Q: A binder to a bacterial plasmid stabilization protein faces a chemical problem: the site mixes hydrophobic helix surfaces, charged side chains and strand backbone. How does a nanobody cover the greasy parts without leaving polar groups buried and unpaired?

The target is: MKVKIDKSFEKDTKKVKDKKLLAKVADVIEQVQSSENNRGIKNLKKLKGSHNCYRIRVGEYRIGIIIEGEMVEFIRFLPRKNVYDQFP

The starting nanobody is: QVQLVESGGGLVQAGGSLRLSCAASGFTISSYVMGWYRQAPGKQRELVAAILLGFFTKYADFVEGRFTISRGNAKNTVYLQMNSLSVEDTAVYYCATSRFWDDVNNPDYWGQGTQVTVSS

Predicted starting complex, target first:
Amino acid sequence: MKVKIDKSFEKDTKKVKDKKLLAKVADVIEQVQSSENNRGIKNLKKLKGSHNCYRIRVGEYRIGIIIEGEMVEFIRFLPRKNVYDQFP
Amino acid sequence: QVQLVESGGGLVQAGGSLRLSCAASGFTISSYVMGWYRQAPGKQRELVAAILLGFFTKYADFVEGRFTISRGNAKNTVYLQMNSLSVEDTAVYYCATSRFWDDVNNPDYWGQGTQVTVSS
């Protein structure tokens, strides 16, 4: 699938100092890129109330994404408790 | 207008170091894929290194840990630190950008290139 990064995702990841957590984020980006469709994406869950909005679990964090066809846009990287309030 | 301007090339002895810079204008590099490529005489242009988000990097196998790609968002600039250079590294080095990571082998916009010449 095609991976696109939103500026808000870049801003969220710049706040993170934990190199091991950032390595997990890099693994997710690579895994999404190598996937043919949504079924190949691990820890994926659709979010209520928004069309095409999903999250990927990464420890205590969530990656907020939009999926349109073969394109996956990474929008937010938030603590799990904040994802409903700040994503989309 | 998107522009990429490479600098820092030149003549260096084998074993030496160079730092290449790529200044970007017309867009902000922060969420774009940025890459360095090279073309030696009689060869096809090849990826040297690429970076996304400041922490997601890829290097060609021939780099062998000698080069480091980095970026300075405040200066909207991408760097290539080249150490332990050999004659085989002699090439024109190009900066390029892509919107998608899967397009790293076919970038959207290219710089004009900077010559790196390594003498023995």

A: Computation supplies both the structures and the verdicts on binding here; nothing is measured. Numbering is sequential along each chain, with no antibody scheme. Initially, the binder's CDR1 lies by target I5, K7 and E10, CDR2 mostly covers helices, and CDR3 meets target K2, K4 and Q33. Each mutant is compared with the baseline, the best design so far.

Q: Does L52I, in CDR2, damage binding?

A: It does; predicted binding suffers. Binder L52 rests against target I5, while the mutant cannot be placed reliably. Isoleucine is equally large but branches nearer the backbone, which may spoil the fit.

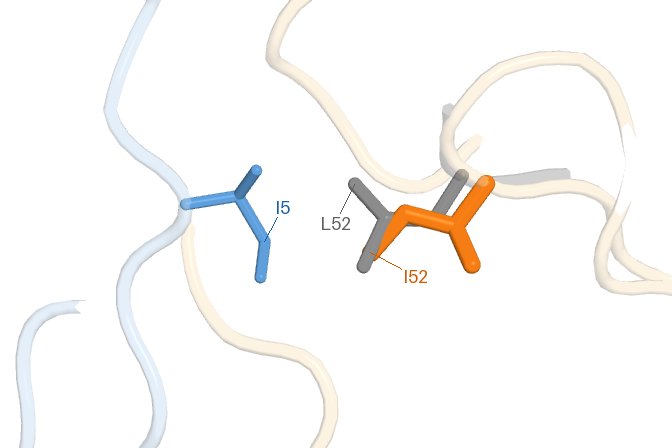
L52I beside target I5, with the old side chain gray, the new one orange and target residues blue. These views use one predicted model apiece and draw its polar contacts as dashes; a bond that most other predictions lack is treated as absent in the text.

Q: How does binding shift, if at all, with F56R in CDR2?

A: It shifts sharply downward in the prediction. Binder F56 covers target A26 and I29, and no dependable arrangement emerges with arginine. A charged group is probably a poor partner for this nonpolar helix face.

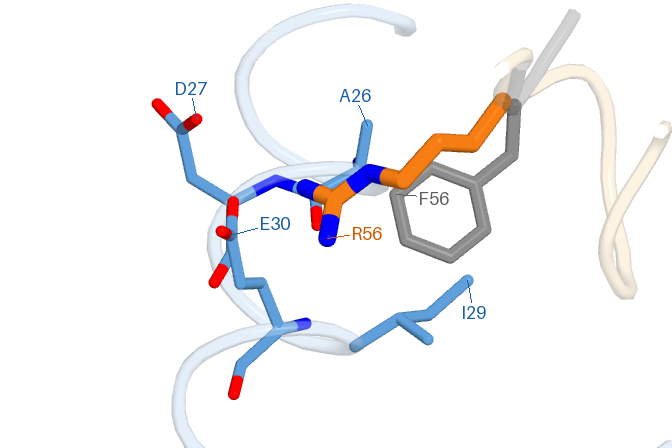
F56R laid onto the earlier design's pose, with target A26, D27, I29 and E30.

Q: Does S31D, in CDR1, do anything to binding?

A: Yes, it is predicted to weaken it. Binder S31 sits against target I5 and K7; where aspartate would sit is uncertain. The lysine might attract it, but stripping water from a carboxylate beside I5 may cost more.

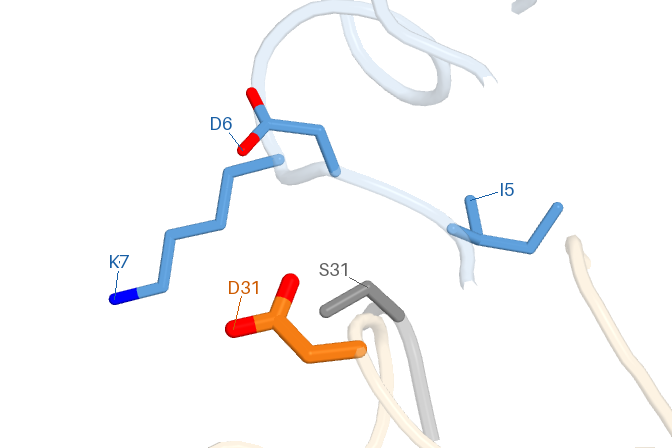
S31D with target I5, D6 and K7.

Q: Is S30F, next door, harmful to binding?

A: It is; computed binding falls. Binder S30 touches target E10, and the mutant's contacts are unresolved. A bulky hydrophobic ring plausibly suits this charged spot less than a small hydroxyl does.

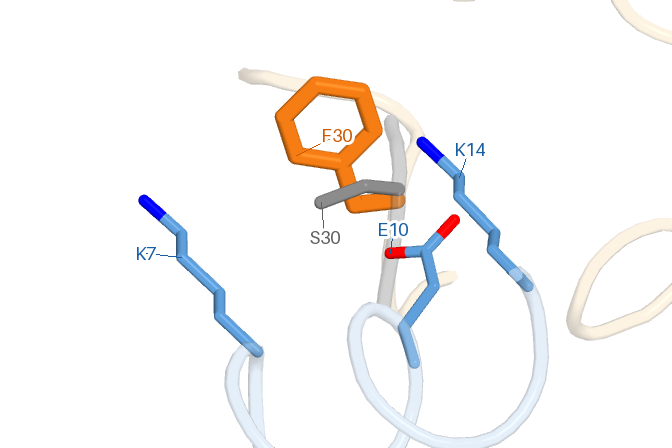
S30F with target K7, E10 and K14.

Q: Can you tell me how binding moves with F55T in CDR2?

A: It moves far downward in the model. Binder F55 lies across target T13, L22 and V25. The mutant has no trustworthy placement, but threonine is likely too short and polar to cover that helical patch.

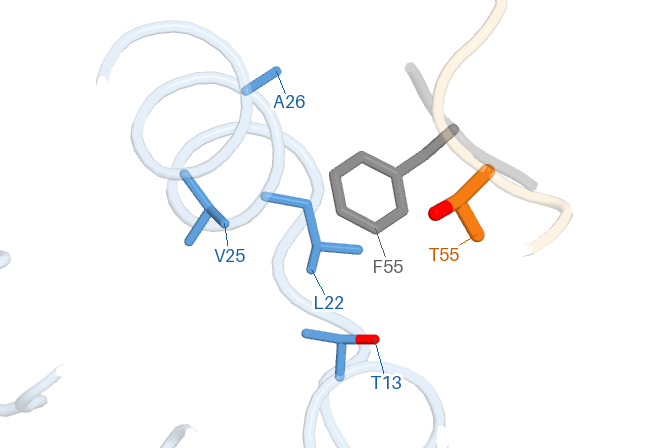
F55T with target T13, L22, V25 and A26.

Q: Does S30K have any effect?

A: Yes, it greatly weakens predicted binding. Binder S30's contact with target E10 might suggest a salt bridge for lysine, yet no credible complex supports one. Target K7 and K14 are nearby, so repulsion may compound the added bulk.

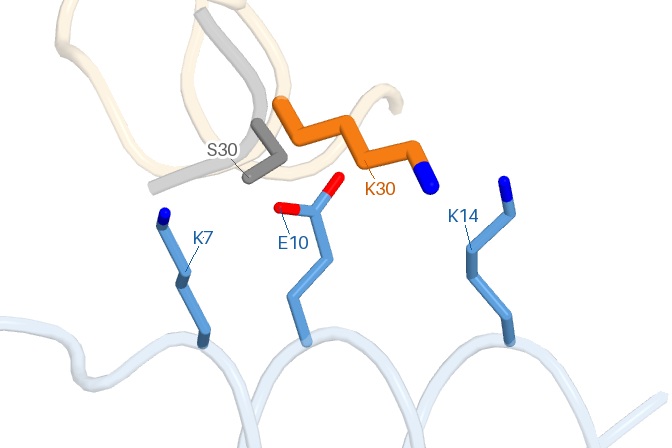
S30K with target K7, E10 and K14.

Q: Assess whether S30Y damages binding.

A: It does; modelled binding declines. Where serine touches target E10, tyrosine has no well-defined position. It retains a hydroxyl, which suggests that serine's small size matters here.

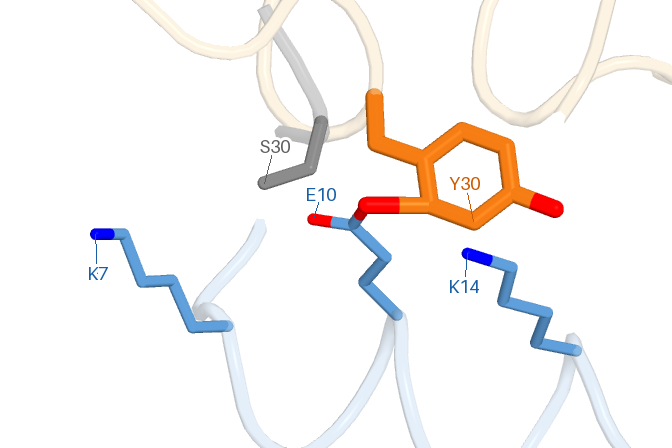
S30Y with target K7, E10 and K14.

Q: Which way, if either, does L52M shift binding?

A: Downward, by prediction. The model cannot say whether methionine keeps leucine's contact with target I5. Since isoleucine also falls short, this position seems to depend on shape as well as hydrophobicity.

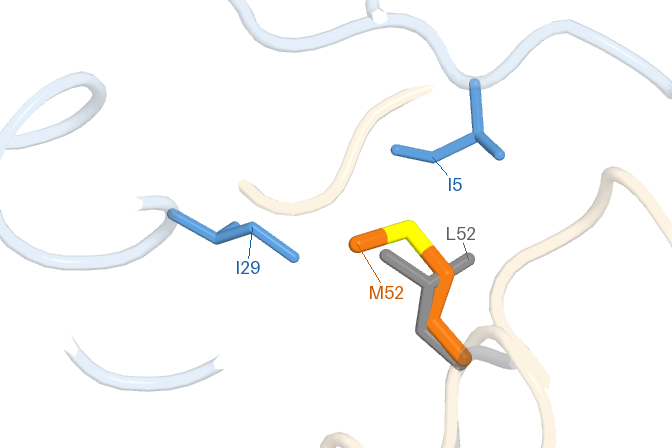
L52M with target I5 and I29.

Q: Does F55S change binding at all?

A: Yes, binding is expected to be much weaker. The bound geometry is unclear, but serine presumably cannot span target T13, L22 and V25 as the ring does, echoing threonine.

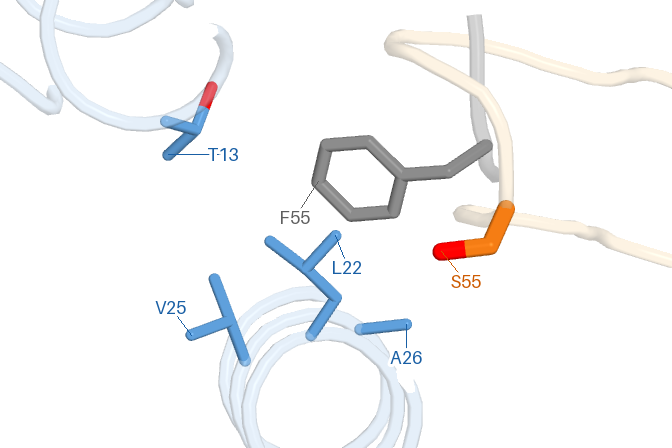
F55S with target T13, L22, V25 and A26.

Q: Does F55L hurt binding?

A: It does; predicted binding suffers badly. Leucine preserves the greasy character, yet finds no convincing fit on the patch that phenylalanine covers. The reach or flat face of an aromatic ring may be what counts.

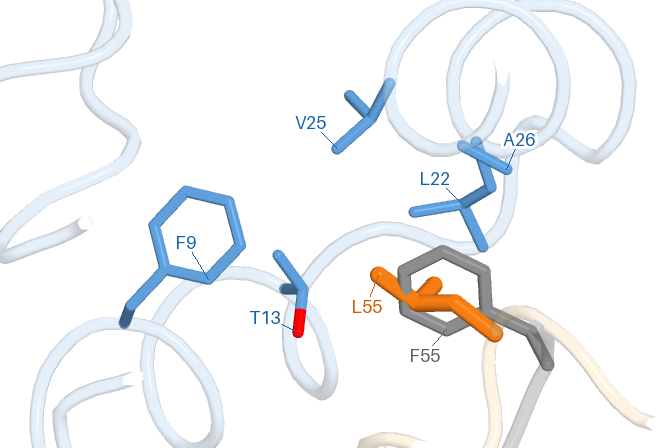
F55L with target F9, T13, L22, V25 and A26.

Q: How does binding respond to D102N, in CDR3?

A: It shifts upward in the prediction, and this mutant becomes the baseline. Binder D102 simply leans on target K2, whereas N102 hydrogen-bonds to the backbone of target M1 and V3 and touches Q33. Binder D103 also gains a salt bridge with target K2, while binder S30 loses contact with target E10. Unlike a carboxylate, an amide can donate hydrogen bonds as well as accept them, which probably suits this stretch of backbone.

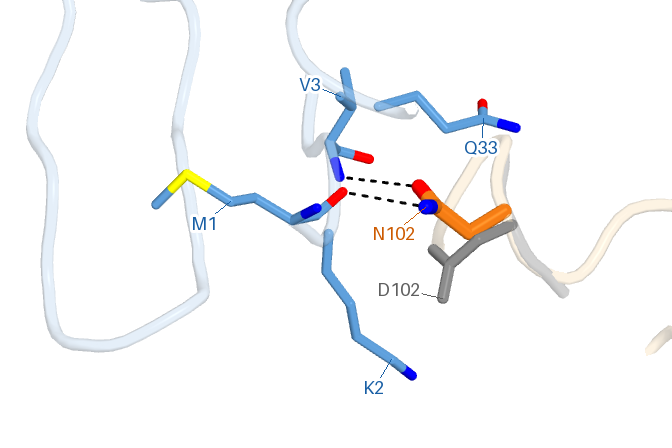
D102N with target M1, K2, V3 and Q33.

Q: Does N102L do anything to that baseline's binding?

A: Yes, it severely weakens computed binding, so N102 stays. The mutant's placement is doubtful, and leucine's side chain cannot make asparagine's hydrogen bonds to target M1 and V3. Their sizes are similar, which points to the amide as the useful feature.

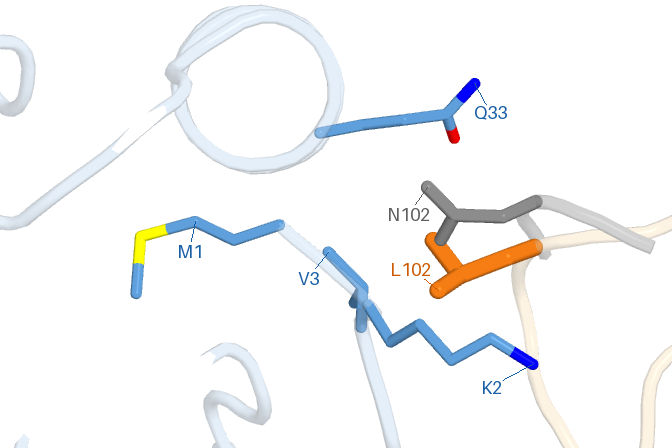
N102L laid onto the earlier design's pose, with target M1, K2, V3 and Q33.

Q: Does W101V, also in CDR3, damage binding?

A: It doesn't; predicted binding improves, and V101 joins N102 in the baseline. Binder W101 hydrogen-bonds to target Q33. Valine gives that up, but nestles against target V3 and Q33 and forms a main-chain hydrogen bond with V3's backbone. Being compact and strand-favoring, it may help the loop lie along the target strand. At target E10, binder S30 regains contact and binder N73 loses its hydrogen bond.

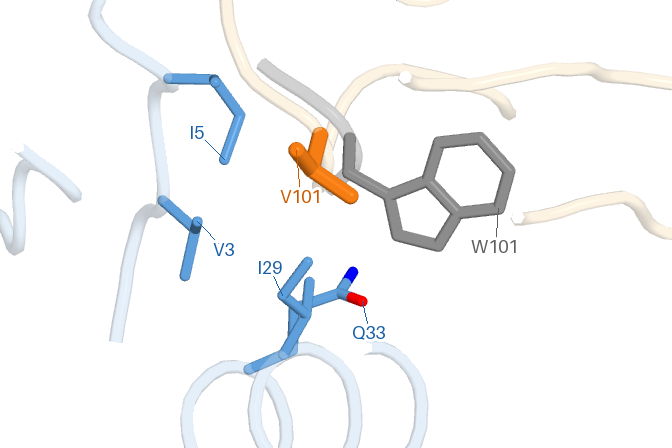
W101V with target V3, I5, I29 and Q33.

Q: How does binding shift, if at all, with F56I?

A: Upward in the model, so I56 is carried forward too. In the baseline, binder F56 touches target A26, I29 and E30; isoleucine touches just A26. Binder N73 recovers its hydrogen bond to target E10, and binder F55 loses target T13. The reduced packing does not itself explain the gain, though a smaller hydrophobe may let the binder seat more comfortably.

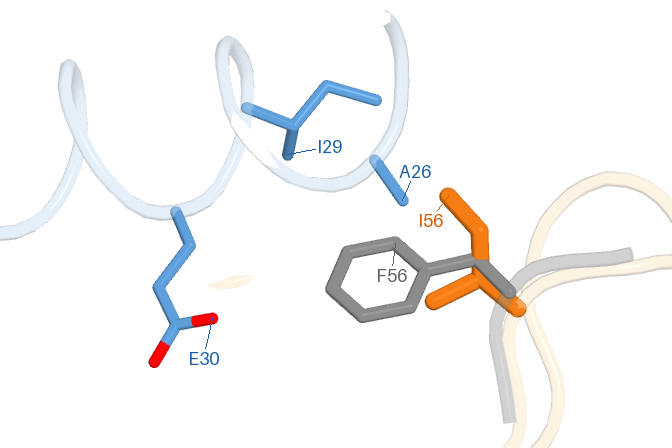
F56I with target A26, I29 and E30.

Q: Does L53H, in CDR2, affect binding at all?

A: Yes, it is predicted to weaken it greatly. Binder L53 now rests on target F9 and E10. Histidine keeps those and adds I5 and T13, and binder F55 also reaches T13 again. However, binder S31 loses target I5 and K7, and binder N73 loses its bond to target E10. The polar ring may be costly to bury and may displace neighboring contacts.

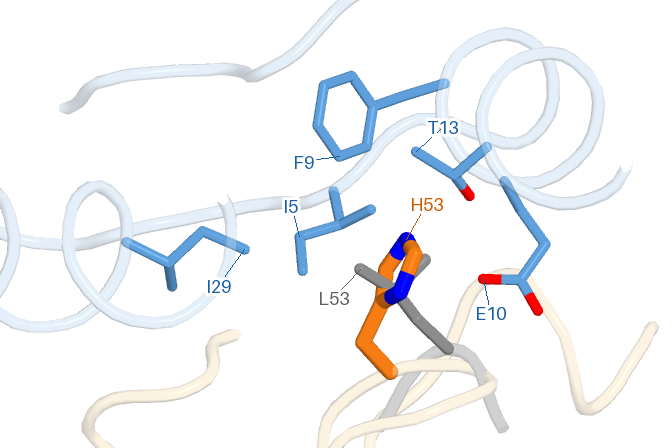
L53H with target I5, F9, E10, T13 and I29.

Q: Assess whether I56T harms binding.

A: It does; computed binding drops steeply. Binder I56 meets target A26, while the threonine mutant settles into no reliable orientation. Both residues branch near the backbone, so the likely cost is trading nonpolar surface for a hydroxyl.

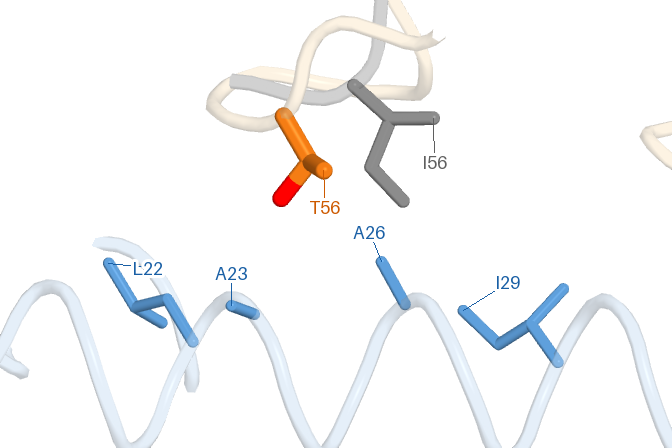
I56T with target L22, A23, A26 and I29.

Q: Could you tell me how binding shifts with F55W?

A: It shifts downward in the prediction, so F55 stays. In this baseline, binder F55 contacts target L22; tryptophan extends to T13, V25 and A26 as well. Binder S31 swaps its packing against target K7 for a hydrogen bond to that residue's backbone, and binder S30 loses target E10. The wider coverage leaves the decline unexplained, although the larger ring may nudge the binder out of its preferred seat.

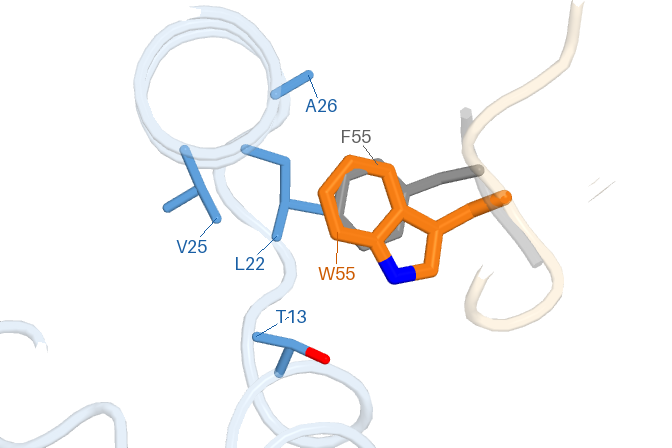
F55W with target T13, L22, V25 and A26.

Q: Which design ranks best overall?

A: The one carrying D102N, W101V and F56I. It is predicted to bind far better than the start, with moderate confidence in the modelled interface.

Its sequence is: QVQLVESGGGLVQAGGSLRLSCAASGFTISSYVMGWYRQAPGKQRELVAAILLGFITKYADFVEGRFTISRGNAKNTVYLQMNSLSVEDTAVYYCATSRFVNDVNNPDYWGQGTQVTVSS

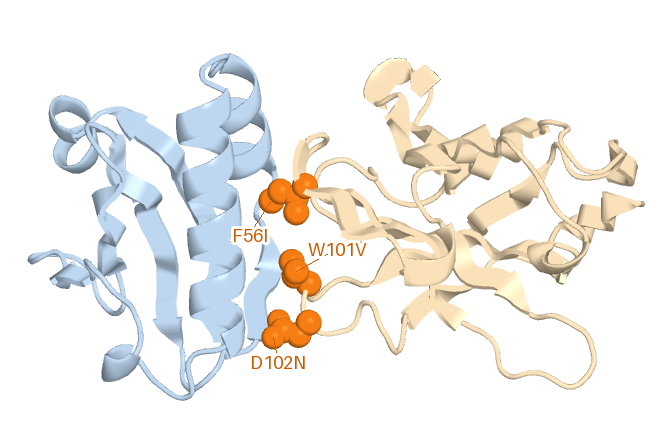
The whole final complex, with the target pale blue, the binder pale orange and the side chains that differ from the start as orange spheres.

Q: What does this target want from a binder?

A: Along the target's first strand, the predictions favor backbone recognition by CDR3: a compact valine at binder 101 pairing with target V3, and an amide at 102 bonding to target M1 and V3. They prefer these to tryptophan at 101 and to aspartate or leucine at 102.

In CDR2, they favor hydrophobes of particular shapes: leucine at 52 against target I5, leucine at 53 against F9 and E10, phenylalanine at 55 against L22, and isoleucine at 56 against A26. In CDR1, small serines at 30 and 31 fare best beside target I5, K7 and E10.

Binder R71 and N73, from the framework, hold target E10 through a salt bridge and a hydrogen bond. Binder R99 and F100 lie against target K4, with R99 also bonding to the backbone of target I5. These binder positions are not varied, so their preferences remain open.

The predictions argue against polar or charged replacements at binder 53, 55 and 56, bulk or positive charge at 30, and an acid at 31. They also discourage treating hydrophobic residues as interchangeable at 52 and 55, or choosing a side chain merely because it touches more of the target.